A protein surface that mixes acidic side chains with oily and aromatic ones poses a double problem. A binder has to cover the nonpolar patches closely, yet any carboxylate it strips of water needs a new hydrogen-bonding partner. The site considered here, on a TfoX N-terminal domain-containing protein from Rhodospirillales, is such a surface, built largely from loops with helices and strands alongside.

The target sequence, which may be one domain of the protein, is: MLPSSFVGHVLDLLRPLGGVSARRMFGGYGLYKDGLMFALIAEDILYFKADTATEPSFRSAGMHPFTYRRRGRRTPVVMSYWEASPELFDDAEAMARWAARALDAAGRARKSGPTRPKPAPQNF

The starting binder is an antibody Fv with these heavy-chain and light-chain variable domains: VH: QVQLKESGPGILQPSQTLSLTCSFSGFSLGLGNSRQSWIRQPSGKGLEWLAHIDFSNEKSYNPSLKSRLKISKDTSNNQVFLKITSVDTADTATYYCVQYPYDYWGQGTSVTVSS VL: DIVLTQSPGSLAVSLGQRATISCRASESVDDGLISRLHWYQQKPGQPPKLLIYRGFNLASGIPDRFSGSGSRTDFTLTINPVEADDVATYYCQQRNELPITFGAGTKLEIK

Residues are numbered sequentially along each chain, not by an antibody numbering scheme. All structures and binding effects here are computed, and none has been observed experimentally. Each round makes its replacements in the template, the best design so far, and is judged against it. At the outset, the Fv has no reliably modelled position on the target.

## Round 1: heavy-chain L31F/light-chain F56Y

With heavy-chain L31F in CDR-H1 and light-chain F56Y in CDR-L2, predicted affinity falls. The first replacement introduces an aromatic ring, and the second adds a hydroxyl to an existing one. Neither template nor variant can be placed reliably on the target, so contacts cannot explain the difference. The starting design remains the template.

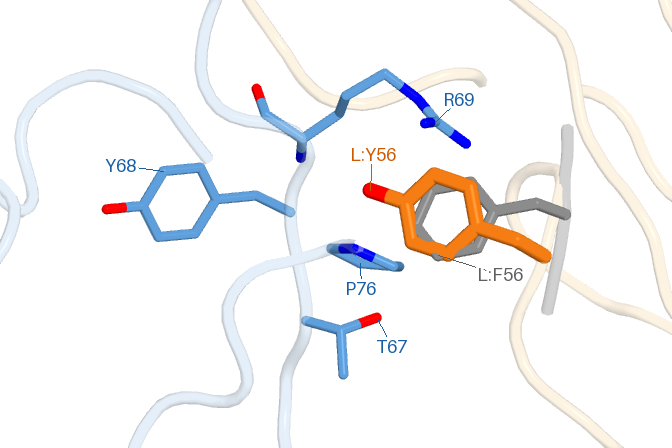
Light-chain F56Y is shown with target T67, Y68, R69 and P76, with the old side chain gray, the new one orange and target residues blue, as in every close-up. Throughout, dashed lines are the polar contacts of just the one model drawn; some don't hold up in repeat predictions, and the text doesn't count them.

## Round 2: light-chain H38Y

Light-chain H38Y, in CDR-L1, makes predicted binding much stronger. With histidine the complex has no well-defined arrangement; with tyrosine it has one, in which Y38 hydrogen-bonds to target E43. Tyrosine reaches farther than histidine, and its hydroxyl is a good donor to a carboxylate, which plausibly helps anchor the loop. This variant becomes the template.

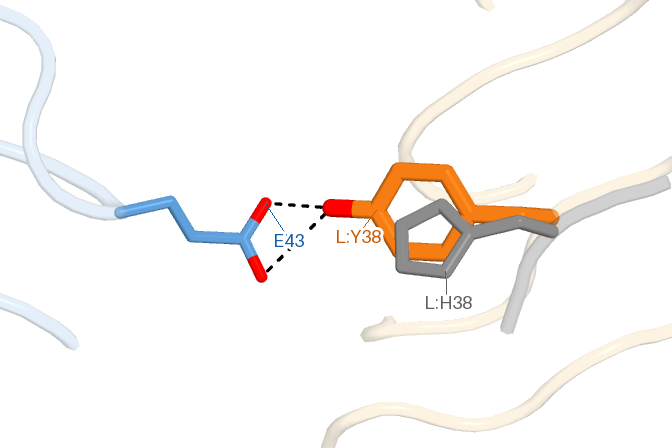
Light-chain H38Y is shown with target E43.

## Round 3: light-chain L33W

Light-chain L33W, also in CDR-L1, is predicted to be tolerated, with essentially no change in binding. Leucine rests against target Y68, and the larger tryptophan reaches both Y68 and F26. An indole is a natural neighbour for aromatic rings, but the wider contact brings no evident benefit here. The template keeps L33.

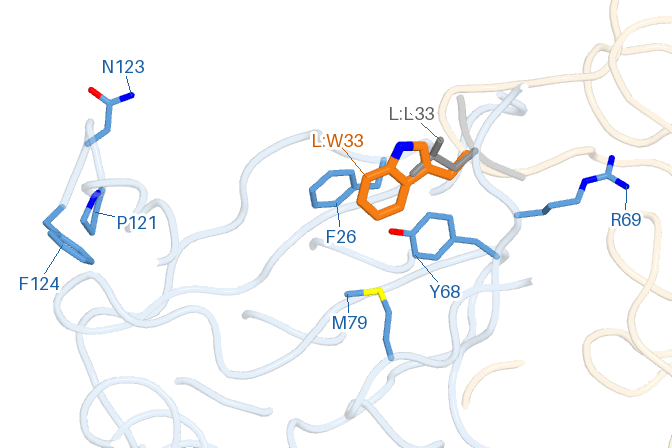
Light-chain L33W is shown with target F26, Y68, R69, M79, P121, N123 and F124.

## Round 4: heavy-chain L31K/light-chain G32V

Heavy-chain L31K/light-chain G32V leaves predicted affinity about where it was. In CDR-H1, lysine lies against target D90 as leucine does, with no salt bridge modelled despite their opposite charges. In CDR-L1, glycine only grazes target F26 and G27, whereas valine makes fuller contact with F26. The replacements may each be neutral or may offset one another, and neither is carried forward.

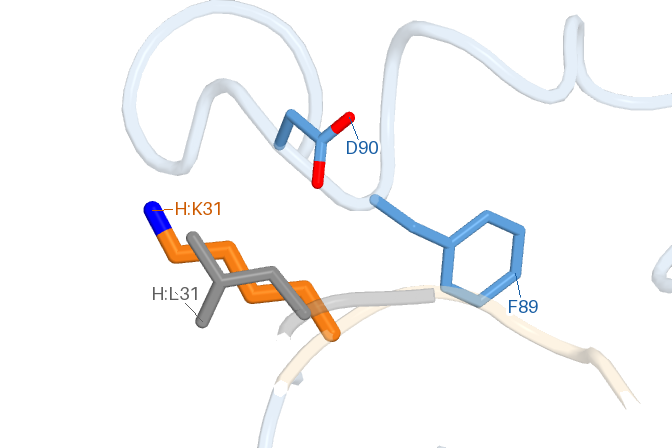
Heavy-chain L31K is shown with target F89 and D90.

## Round 5: light-chain D31N/F56Y

Predicted binding is much weaker with light-chain D31N/F56Y. In the template, D31 of CDR-L1 sits against target G27, while F56 of CDR-L2 lies along target T67, Y68, R69 and P76. The variant loses its defined position on the target. Removing a charge could disturb CDR-L1, or the added hydroxyl could fit poorly against the target loop, but the pair does not separate these possibilities. The template stands.

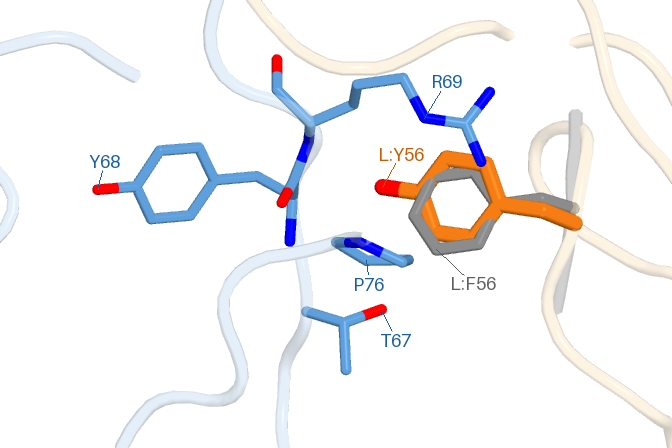
Light-chain F56Y is shown with target T67, Y68, R69 and P76.

## Round 6: heavy-chain L31I

Heavy-chain L31I is expected to hurt binding. Both side chains touch target D90, so the contacts do not account for the loss. Isoleucine branches closer to the backbone than leucine and might constrain CDR-H1 differently, though that is conjecture. L31 stays.

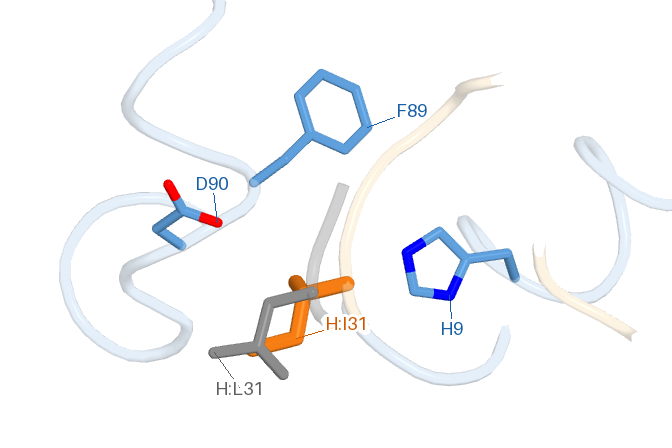
Heavy-chain L31I is shown with target H9, F89 and D90.

## Round 7: heavy-chain L31S/light-chain R36Q

Predicted affinity falls sharply with heavy-chain L31S/light-chain R36Q. In the template, heavy-chain L31 touches target D90. Light-chain R36, in CDR-L1, lies against target E43, forms a salt bridge with it and hydrogen-bonds to the backbone of target G27. The variant cannot be placed with confidence. Glutamine lacks the charge needed for that bridge, making it a reasonable suspect, but the smaller serine may also contribute. Both are discarded.

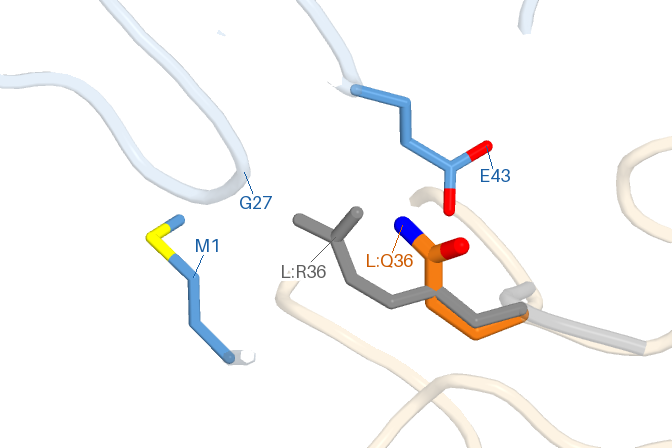
Light-chain R36Q is shown with target M1, G27 and E43, with the variant overlaid on the template's pose.

## Round 8: light-chain R36E

Light-chain R36E is predicted to be severely damaging. Arginine's links to target E43 and the G27 backbone give way to a complex with no settled arrangement. Glutamate cannot replace arginine as a hydrogen-bond donor, and it would put a negative charge near E43. Taken with the previous round, this suggests that the position needs a positively charged donor. R36 is retained.

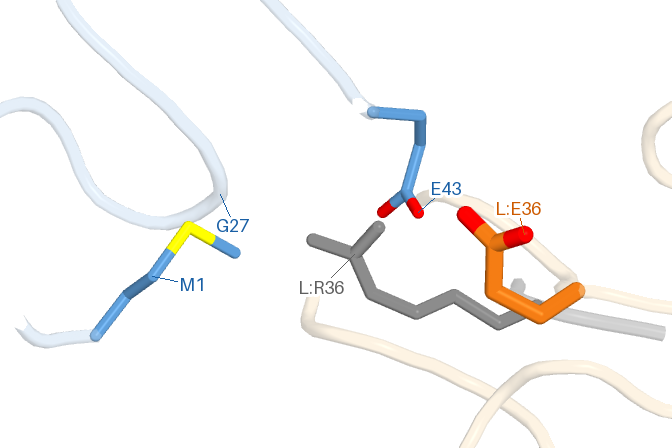
Light-chain R36E is shown with target M1, G27 and E43.

## Round 9: light-chain R95Y

With light-chain R95Y in CDR-L3, predicted binding is far weaker. Arginine only brushes target L2, yet the tyrosine variant has no dependable binding position. So faint a contact does not explain so large a loss; perhaps R95 supports the antibody's own loops or supplies useful charge. The template is unchanged.

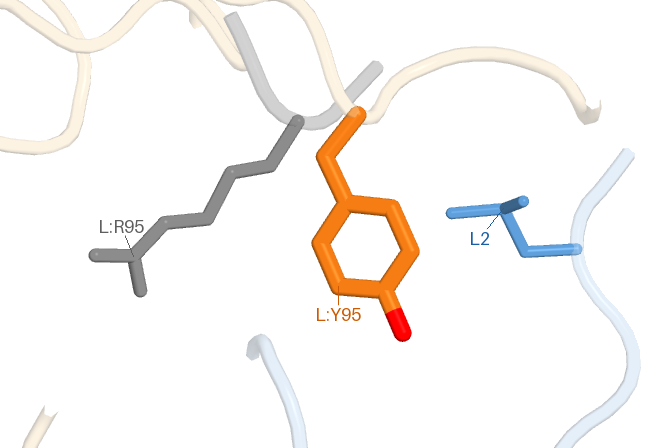
Light-chain R95Y is shown with target L2.

## Round 10: light-chain Y38N

Light-chain Y38N lowers predicted affinity. The hydrogen bond to target E43 disappears, and asparagine finds no lasting target contact. Elsewhere, light-chain I100 leaves target L2, while light-chain L33 gains contact with target F124. Asparagine and the original histidine can both donate hydrogen bonds, but both are shorter than tyrosine, so reach probably matters. Y38 stays.

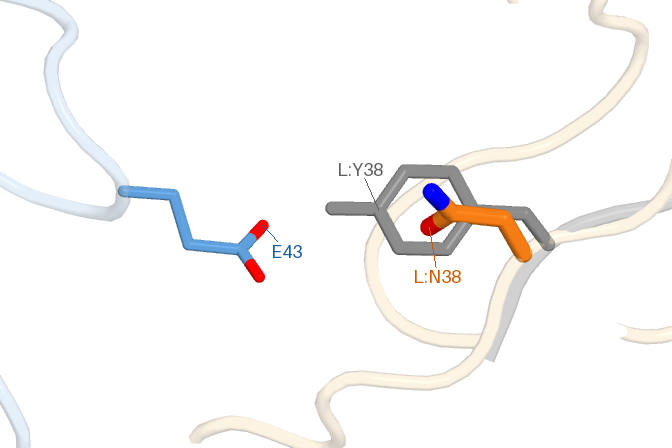
Light-chain Y38N is shown with target E43.

## Round 11: light-chain L98V

Light-chain L98V, in CDR-L3, is expected to hurt. Leucine covers target L2 and P3, whereas the shorter valine makes no consistent contact. Heavy-chain Y102 also loses target I45, light-chain R54 loses target F66, and light-chain N96 loses its backbone-to-backbone hydrogen bond with target M1. Leucine's length seems to help seat the wider interface, and the template keeps it.

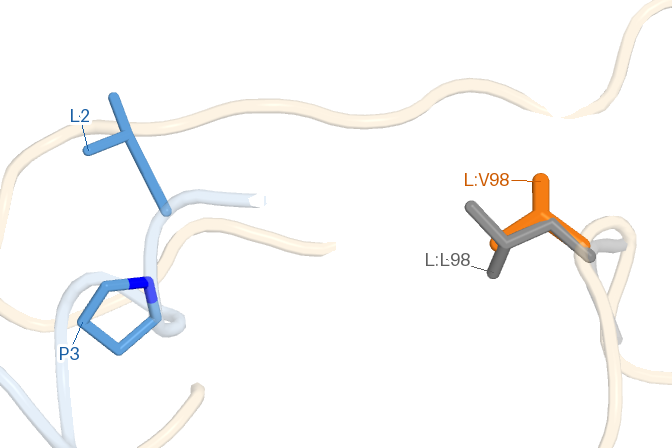
Light-chain L98V is shown with target L2 and P3.

## Round 12: heavy-chain Y102R/light-chain F56L

Heavy-chain Y102R/light-chain F56L brings a large fall in predicted affinity. In the template, Y102 of CDR-H3 rests on target I45, and light-chain F56 meets target T67, Y68, R69 and P76. No reliable arrangement emerges for the variant. Both replacements remove a flat ring, and arginine would bring charge to a nonpolar neighbour, but either or both could be responsible. Neither is kept.

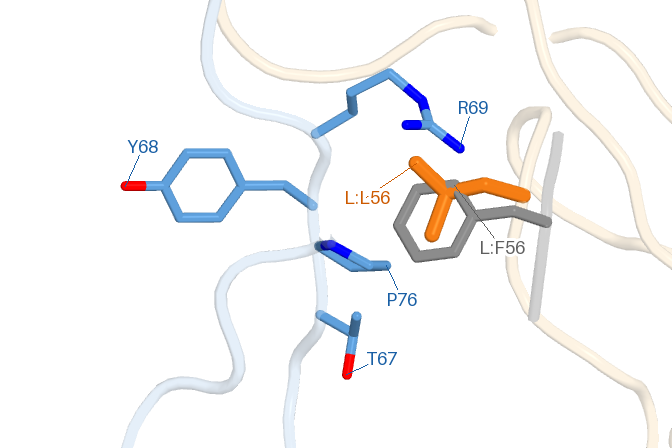
Light-chain F56L is shown with target T67, Y68, R69 and P76.

## Round 13: heavy-chain G32R

Predicted affinity rises with heavy-chain G32R in CDR-H1. Glycine makes only glancing contact with target H9, while arginine lies against target P86 and forms a salt bridge with D90. Its hydrocarbon stem suits the proline ring and its charged tip suits the carboxylate. These gains apparently outweigh the loss of contact between heavy-chain N33 and target F89. This variant becomes the template.

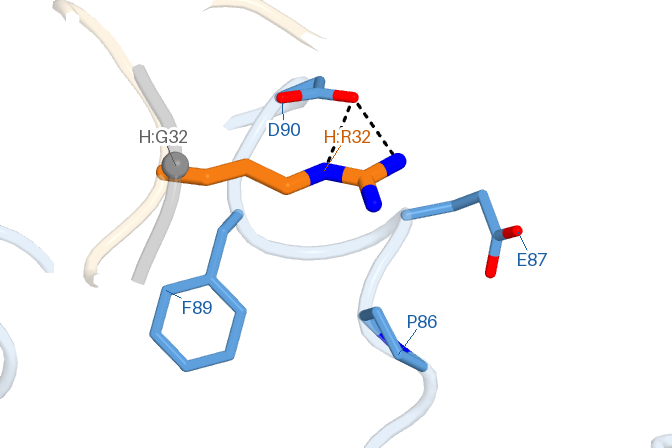
Heavy-chain G32R is shown with target P86, E87, F89 and D90.

## Round 14: light-chain I34V

Light-chain I34V, in CDR-L1, weakens predicted binding. Isoleucine touches target G27 and F66, but valine meets F124 instead. Heavy-chain S56 loses its hydrogen bond to target S5, and light-chain L98 and I100 lose target P3 and L2, respectively. Removing a single carbon thus appears to shift how the Fv sits. I34 is retained.

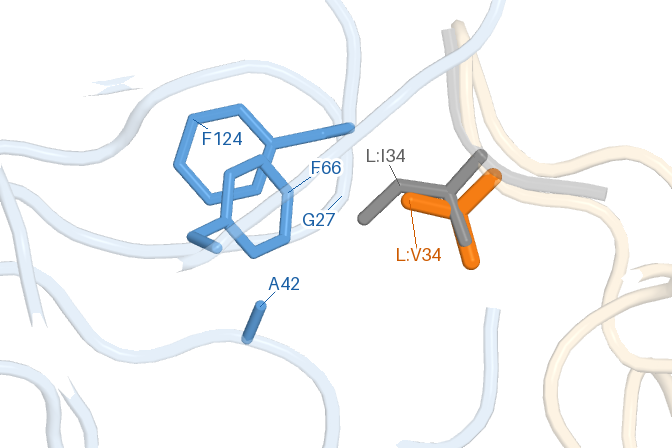
Light-chain I34V is shown with target G27, A42, F66 and F124.

## Round 15: heavy-chain F55L/light-chain L33W

Heavy-chain F55L/light-chain L33W is predicted to be advantageous. In CDR-H2, leucine preserves phenylalanine's contact with target H9. Light-chain L33 touches target Y68 and F124 in this template, and tryptophan extends that contact to F26, P121 and N123. The broad indole offers a tempting explanation, but L33W alone was neutral in the earlier template and F55L is untested alone, so credit belongs to the pair. Both are carried forward.

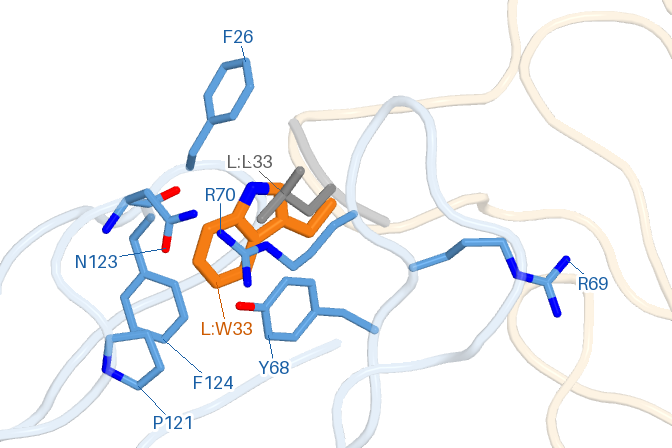
Light-chain L33W is shown with target F26, Y68, R69, R70, P121, N123 and F124.

## The resulting design

The best design carries heavy-chain G32R/F55L and light-chain L33W/H38Y. Its predicted binding is far stronger than that of the starting Fv, and its interface is modelled with confidence.

Its sequences are: VH: QVQLKESGPGILQPSQTLSLTCSFSGFSLGLRNSRQSWIRQPSGKGLEWLAHIDLSNEKSYNPSLKSRLKISKDTSNNQVFLKITSVDTADTATYYCVQYPYDYWGQGTSVTVSS VL: DIVLTQSPGSLAVSLGQRATISCRASESVDDGWISRLYWYQQKPGQPPKLLIYRGFNLASGIPDRFSGSGSRTDFTLTINPVEADDVATYYCQQRNELPITFGAGTKLEIK

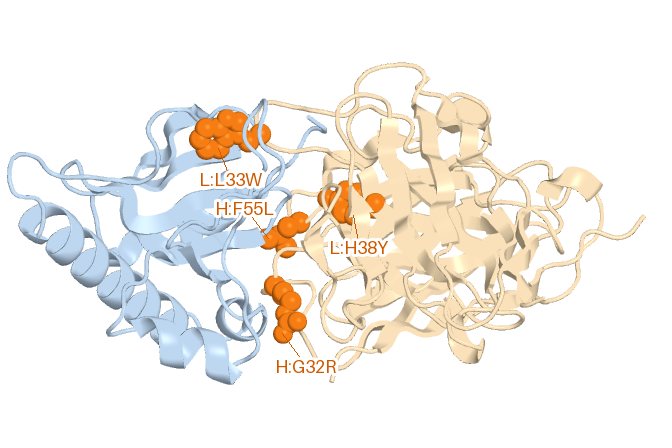
The whole final complex is shown with the target pale blue, the binder pale orange and side chains that differ from the start as orange spheres.

## What the target asks for

The predictions favor long hydrogen-bond donors facing the target's carboxylates. Target E43 is met by light-chain R36 and Y38, and target D90 by heavy-chain R32. The final model also pairs heavy-chain R35 with target D44 and hydrogen-bonds heavy-chain D54 and S56 to target S5, although no round tests these positions.

Around the polar contacts, the predictions favor nonpolar side chains with enough reach: light-chain I34 near target G27 and A42, and light-chain L98 over target L2 and P3. Aromatic rings at heavy-chain 102 and light-chain 56 are worth keeping, as is light-chain W33 together with heavy-chain L55, though that evidence comes from paired replacements.

The predictions argue against shortening light-chain 34, 38 or 98 and against reversing the charge at light-chain 36. They also disfavor isoleucine at heavy-chain 31 and tyrosine at light-chain 95, for reasons the contacts leave unexplained.